# Designing a minibinder against a type I restriction enzyme S subunit

The target is the S subunit of a Bacteroidales type I restriction enzyme, possibly a single domain of it.

Target sequence: MNFIENNLGRIFSEAFHSGDPIKSEDINQNGLFPVFGGNGLRGYTDRYNQDGEYVIIGRQGAYCGNARYYKGKAFLTEHAIVAKPSSDYDVVYLSCLLSAINLSKFQGQSAQPGLSVKTLSNIEVRHHDCSTQKKIGSLLYNIDCKIALNRAINQNLAA

Starting binder: MIDDDDIFLEFAKEAIRLYLKLLQEKNPELAALFLTDDLFDFGGNPEFGEEFREIFDFAKEFSKSEEEAERLLRRAIAEVAKEFREEERRRRRR

Co-folded model of the target and the binder:
Amino acid sequence: MNFIENNLGRIFSEAFHSGDPIKSEDINQNGLFPVFGGNGLRGYTDRYNQDGEYVIIGRQGAYCGNARYYKGKAFLTEHAIVAKPSSDYDVVYLSCLLSAINLSKFQGQSAQPGLSVKTLSNIEVRHHDCSTQKKIGSLLYNIDCKIALNRAINQNLAA
Amino acid sequence: MIDDDDIFLEFAKEAIRLYLKLLQEKNPELAALFLTDDLFDFGGNPEFGEEFREIFDFAKEFSKSEEEAERLLRRAIAEVAKEFREEERRRRRR
């Protein structure tokens, strides 16, 4: 099986940076868009700073080094990192690959606390070609969608 | 840098984690059986459904033989089962 050698800085060419600060008073349960920080979902707000498909990497907190897939509008705080690749990559595939690396082991390797984009950008990885990434990503995504569907059905039945 | 064989194993493990999550919601007794050391027929048990068939077909596509695909998935299942047992122990201590 052939792999391509790369680094995260080249992969995440469309966006690779921390999010923005947000005041706690702007976060509530009735907002339109989720707020993701260093401890994961914090609540909701009526604005967003990210859209499309991307990986969310915890910079600090309980989710430091965790990589998760997201699709849609969200507000990422300064304790989360958005990682967006070009269309030559599959985002579900990359989120799984990054989760397997255990990124938390690279925290504290710069002057900044937690994980820094500069440190992450230099991490070397090997990955499959685009066609293989899409196949792996589709398999994982389809199972995840079925889980979400079954949960909606079960909640309806339990009501 | 993760080894080539370990990378594909990690994708197989993630597919199995997702499948078990789905199975636990549909049939918890069958999910418990799936996590045991007992072997099950990769090619023939309809109770595991189309999602497991898709995972197995995918493993066969990227393996040199059906036997290699089975070895990969057995390892992935065993490692995921170990993770679940360790998570259960930690929860019970808390």

All structures and binding effects here are computed predictions, not measurements.

## Mutant 1

Problem: How does the F11W, E14R, L18F, F62H mutant compare with the template (the best design so far)?

Solution: It falls far behind in predicted binding. In the template, helix 1 rests on a largely hydrophobic target surface: binder Phe11 meets Tyr93, Cys96, Leu97, His128 and Ile136, binder Glu14 meets Cys96 and Leu140, and binder Leu18 meets Leu140, Ile143 and Ile147. From helix 3, Phe62 touches target Met1 and Thr132. The mutant cannot be placed reliably. Larger side chains may crowd helix 1, but no mutation can be singled out.

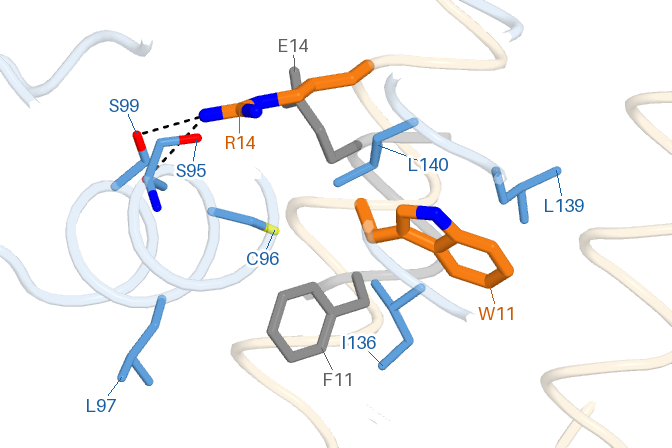
F11W and E14R with target Cys96, Leu97, Ile136 and Leu140; old side chains are gray, new ones orange and target residues blue. In every panel, a dashed line is a polar contact in that particular model; the discussion ignores those that don't recur across predictions.

## Mutant 2

Problem: What is the binding verdict on F11I?

Solution: Unfavorable, with weaker binding predicted. Isoleucine keeps target Cys96 and Ile136 but loses Tyr93, Leu97 and His128. The shorter, branched side chain probably cannot span the pocket as a flat ring does.

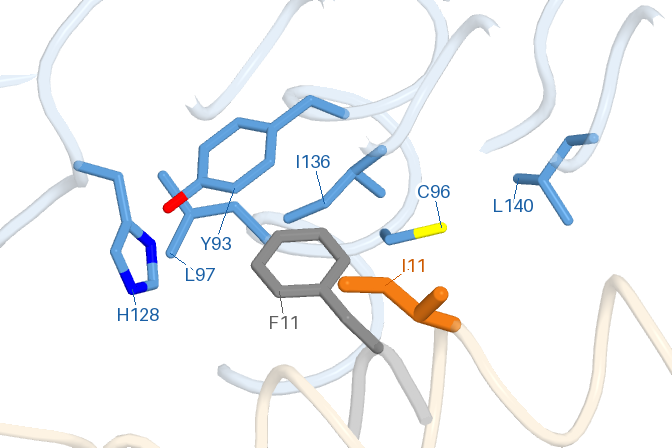
F11I with target Tyr93, Cys96, Leu97, His128 and Ile136.

## Mutant 3

Problem: Does D4E improve affinity?

Solution: No, predicted affinity holds about steady. Early in helix 1, the longer glutamate still touches target Phe3 but drops the salt bridge to target Arg126. That bridge may be dispensable, or offset by binder Ile7 reaching target Leu97. The template stays.

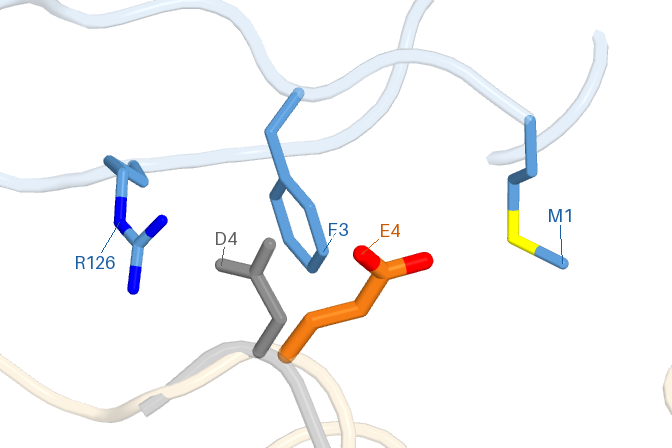
D4E with target Phe3 and Arg126.

## Mutant 4

Problem: How does the I2L, I7V, F11V, D37G mutant stack up against the template?

Solution: It trails in modelled binding. Binder Val11 holds only target Cys96 and Ile136, while its helix neighbor at position 7 shifts from target Phe3 and Arg126 to Tyr93, Leu97 and His128. In the binder's loops, Leu2 preserves contact with target Ala100 and Ile101, and position 37 has no steady partner before or after. Losing the ring is a plausible cause, though not isolated here.

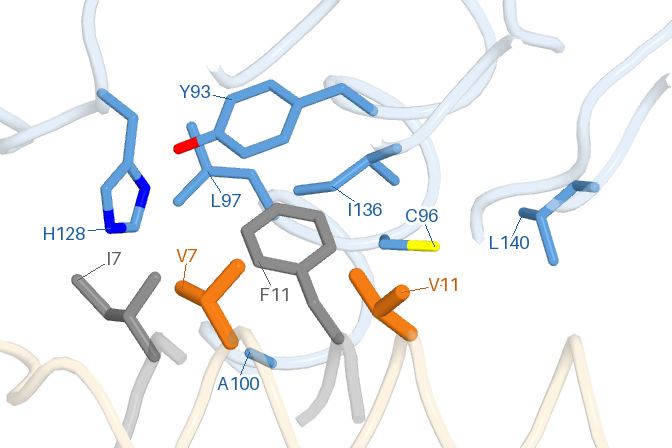
F11V and I7V with target Tyr93, Cys96, Leu97, His128 and Ile136.

## Mutant 5

Problem: What is the verdict on I7R, F11W, E14Q and E54K together?

Solution: Much weaker binding is predicted, and the docking becomes uncertain. Arginine puts positive charge where binder Ile7 touched target Phe3 and Arg126. Lysine does likewise in helix 3, where Glu54 grazed target Lys146. Repulsion could contribute, as could tryptophan's bulk or the change at position 14.

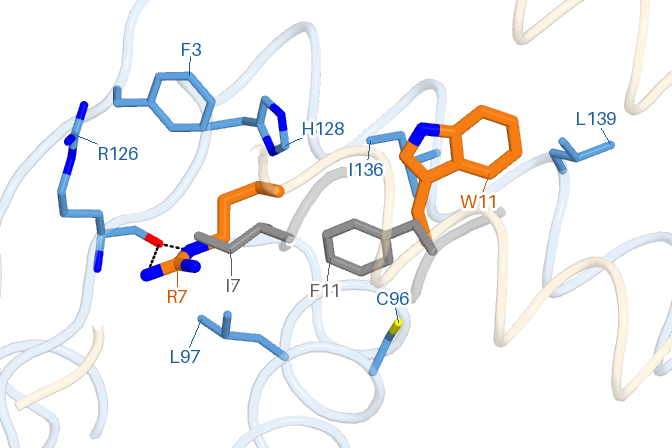
F11W and I7R with target Phe3, Leu97, Arg126 and Ile136.

## Mutant 6

Problem: Does E10W raise affinity?

Solution: No, computed affinity drops. This helix 1 position keeps target Ala100 and adds Ser99, so the contacts do not explain the decline.

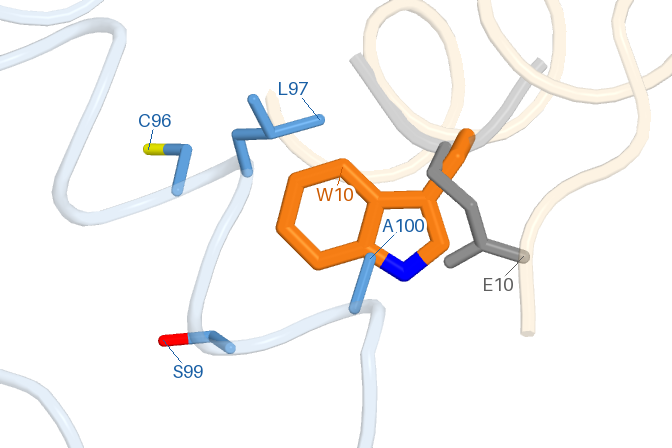
E10W with target Ser99 and Ala100.

## Mutant 7

Problem: Where does F11Y stand against the template?

Solution: Behind it in predicted binding. Tyrosine retains the ring's partners except target Leu97. Its hydroxyl may suit this greasy pocket poorly, and a new hydrogen bond from binder Glu25 to target Asn154 does not compensate.

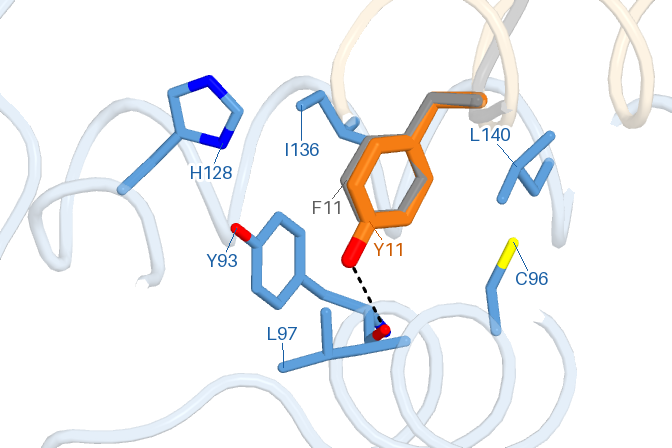
F11Y with target Tyr93, Cys96, Leu97 and Ile136.

## Mutant 8

Problem: What is the call on D3A, F11Y, E25N and E61I?

Solution: Binding is expected to be far weaker, with no dependable bound arrangement. Binder Asp3, in the opening loop, only brushed target Arg126. However, Glu25 in helix 1 and Glu61 in helix 3 formed salt bridges with target Arg151 and Lys135, respectively. Removing those charges may compound the cost of tyrosine.

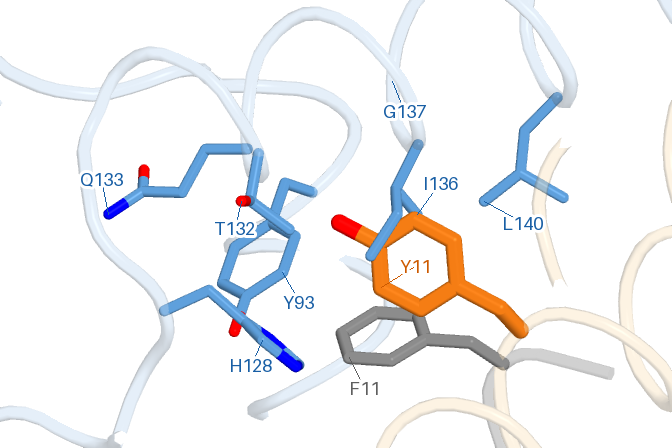
F11Y, laid onto the earlier design's pose, with target Tyr93, His128 and Ile136.

## Mutant 9

Problem: Do D4E, F8L, E51F and E54R improve affinity?

Solution: No, predicted affinity falls sharply. In helix 3, Phe51 forfeits the salt bridge to target Lys146, Arg54 reverses a nearby charge, and Ile55 loses target Ile143. In helix 1, Glu4 trades its bridge to target Arg126 for a hydrogen bond to His128, and position 8 stays marginal. Since D4E alone is neutral, the lost acids near target Lys146 are reasonable suspects.

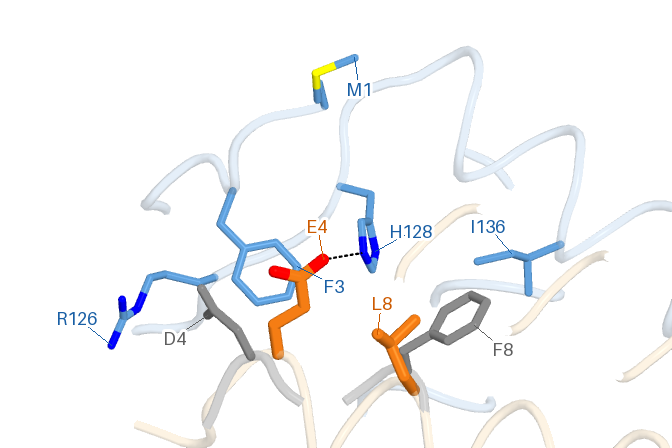
D4E and F8L with target Phe3, Arg126 and His128.

## Mutant 10

Problem: How does the E14K, A15I, E25F, F62Q mutant compare?

Solution: It lies far behind in computed binding. Along helix 1, Lys14 keeps glutamate's partners, Ile15 presses against target Leu140, and Phe25 covers target Ile147, Asn150 and Arg151 without a salt bridge. Binder Gln62 only skims target Met1, His128 and Thr132. The missing bridge and looser packing may outweigh the added contacts.

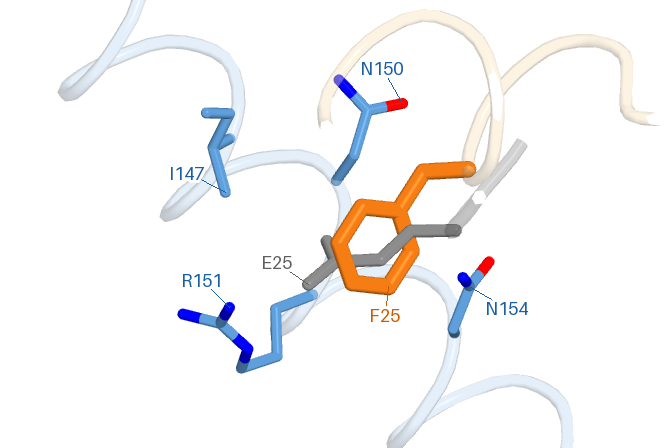
E25F with target Ile147, Asn150 and Arg151.

## Mutant 11

Problem: What is the binding verdict on I2M?

Solution: Favorable, with stronger binding predicted. In the opening loop, flexible methionine keeps target Ala100 but lets go of Ile101, so local contacts do not explain the gain. Farther away, binder Glu25 gains hydrogen bonding to target Asn154, which may help. This mutant becomes the template.

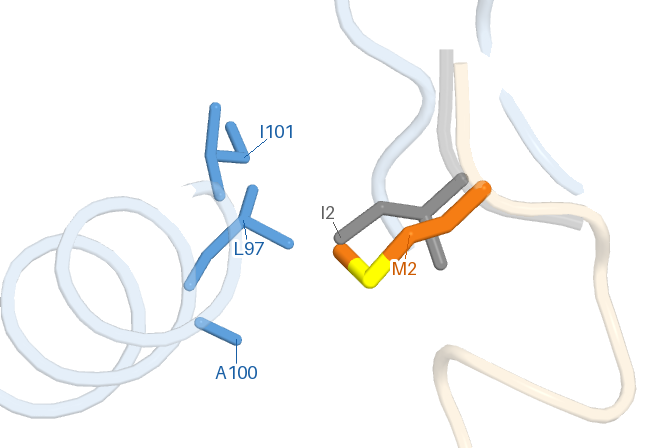
I2M with target Ala100 and Ile101.

## Mutant 12

Problem: Do F8Y, F11L, L18Y and E61W strengthen binding?

Solution: No, modelled affinity plunges, and no trustworthy complex emerges. Hydroxyls arrive where binder Phe8 met target Met1, Phe3 and His128, and where binder Leu18 met target Leu140, Ile143 and Ile147. The ring at position 11 and the acid facing target Lys135 also disappear. Any of these could contribute.

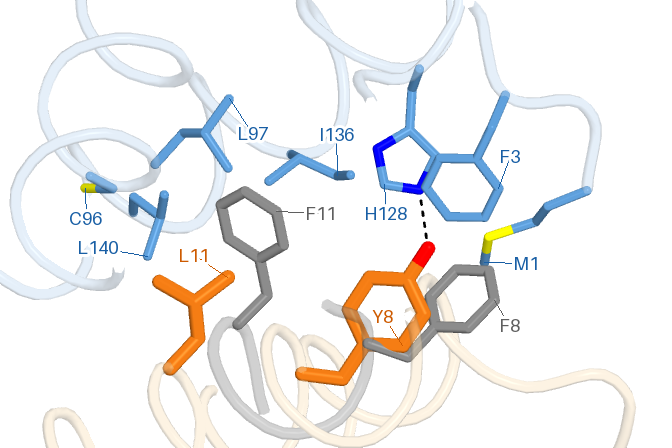
F11L and F8Y with target Phe3, Cys96, Leu97 and His128.

## Mutant 13

Problem: How does F11I fare on the template carrying I2M?

Solution: It lags far behind in predicted binding. Of the ring's partners, isoleucine retains only target Ile136, and binder Phe8 loses target Met1. An underfilled pocket is again the likely reason.

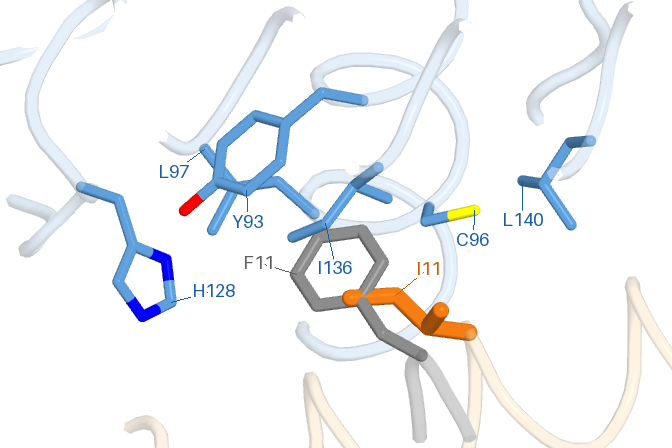
F11I with target Tyr93, Cys96, Leu97, His128 and Ile136.

## Mutant 14

Problem: What is the verdict on Y19W, K21R, L35V and F62L?

Solution: Stronger binding is predicted. Binder Leu62 keeps target Thr132 and exchanges Met1 for hydrophobic Ile136. Binder Glu50 gains a salt bridge to target Lys146, and binder Glu51 reaches target Ile143. In helix 1, Trp19 still just grazes target Ile143 and Arg21 keeps target Ile147, while Val35 in helix 2 has no steady partner. Helix 3 may sit better, though no single mutation earns the credit. All four enter the template.

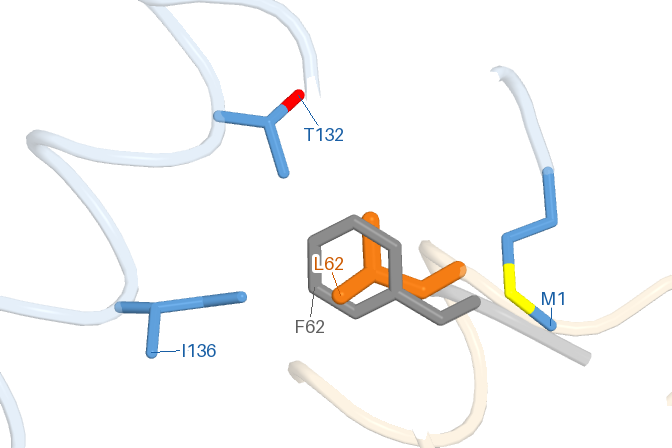
F62L with target Met1, Thr132 and Ile136.

## Mutant 15

Problem: Do D4T, E25F, I55A and L62M improve affinity?

Solution: No, expected affinity drops steeply, and the binder's placement is unresolved. The mutations remove the acids paired with target Arg126 and Arg151, shrink helix 3's Ile55 against target Leu139 and Ile143, and replace the leucine beside target Ile136. The template stands.

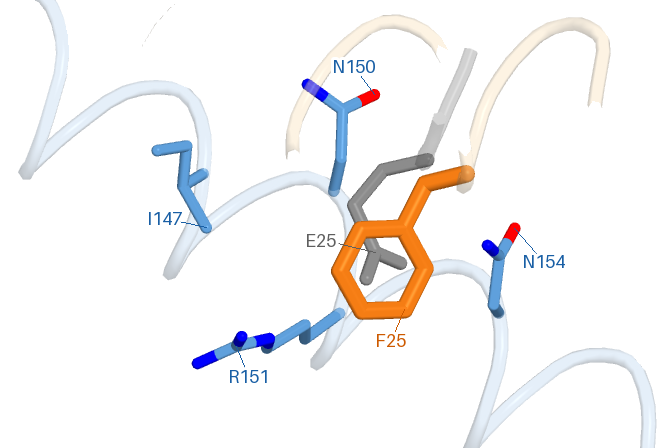
E25F with target Asn150, Arg151 and Asn154.

## What this target wants

The best design is mutant 14, carrying I2M, Y19W, K21R, L35V and F62L. Its predicted binding is far better than the starting design's, and its interface is confidently modelled.

Final binder: MMDDDDIFLEFAKEAIRLWLRLLQEKNPELAALFVTDDLFDFGGNPEFGEEFREIFDFAKELSKSEEEAERLLRRAIAEVAKEFREEERRRRRR

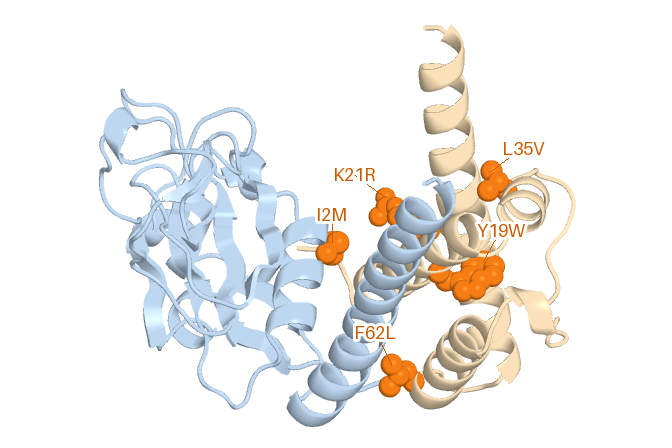
The final complex, with the target pale blue, the binder pale orange and side chains that differ from the start as orange spheres.

The predictions favor a hydrophobic center built from binder helices 1 and 3. The clearest preference is phenylalanine at position 11, against target Tyr93, Cys96, Leu97 and Ile136. Binder Leu18, Leu22, Ile55, Phe58 and Leu62 extend the nonpolar cover along the target helix bearing Ile136, Leu139, Leu140, Ile143 and Ile147. Methionine is favored at binder position 2, beside target Ala100.

Around this center, the models favor acids facing the target's positive residues: binder Glu25 for Arg151, binder Glu50 and Glu51 for Lys146, and binder Glu61 for Lys135. These acids are never tested singly, so their value is inferred. Binder position 4 accepts aspartate or glutamate.

The predictions argue against replacing binder Phe11, even with tyrosine, against tryptophan at position 10, and against combinations that strip acids from the rim.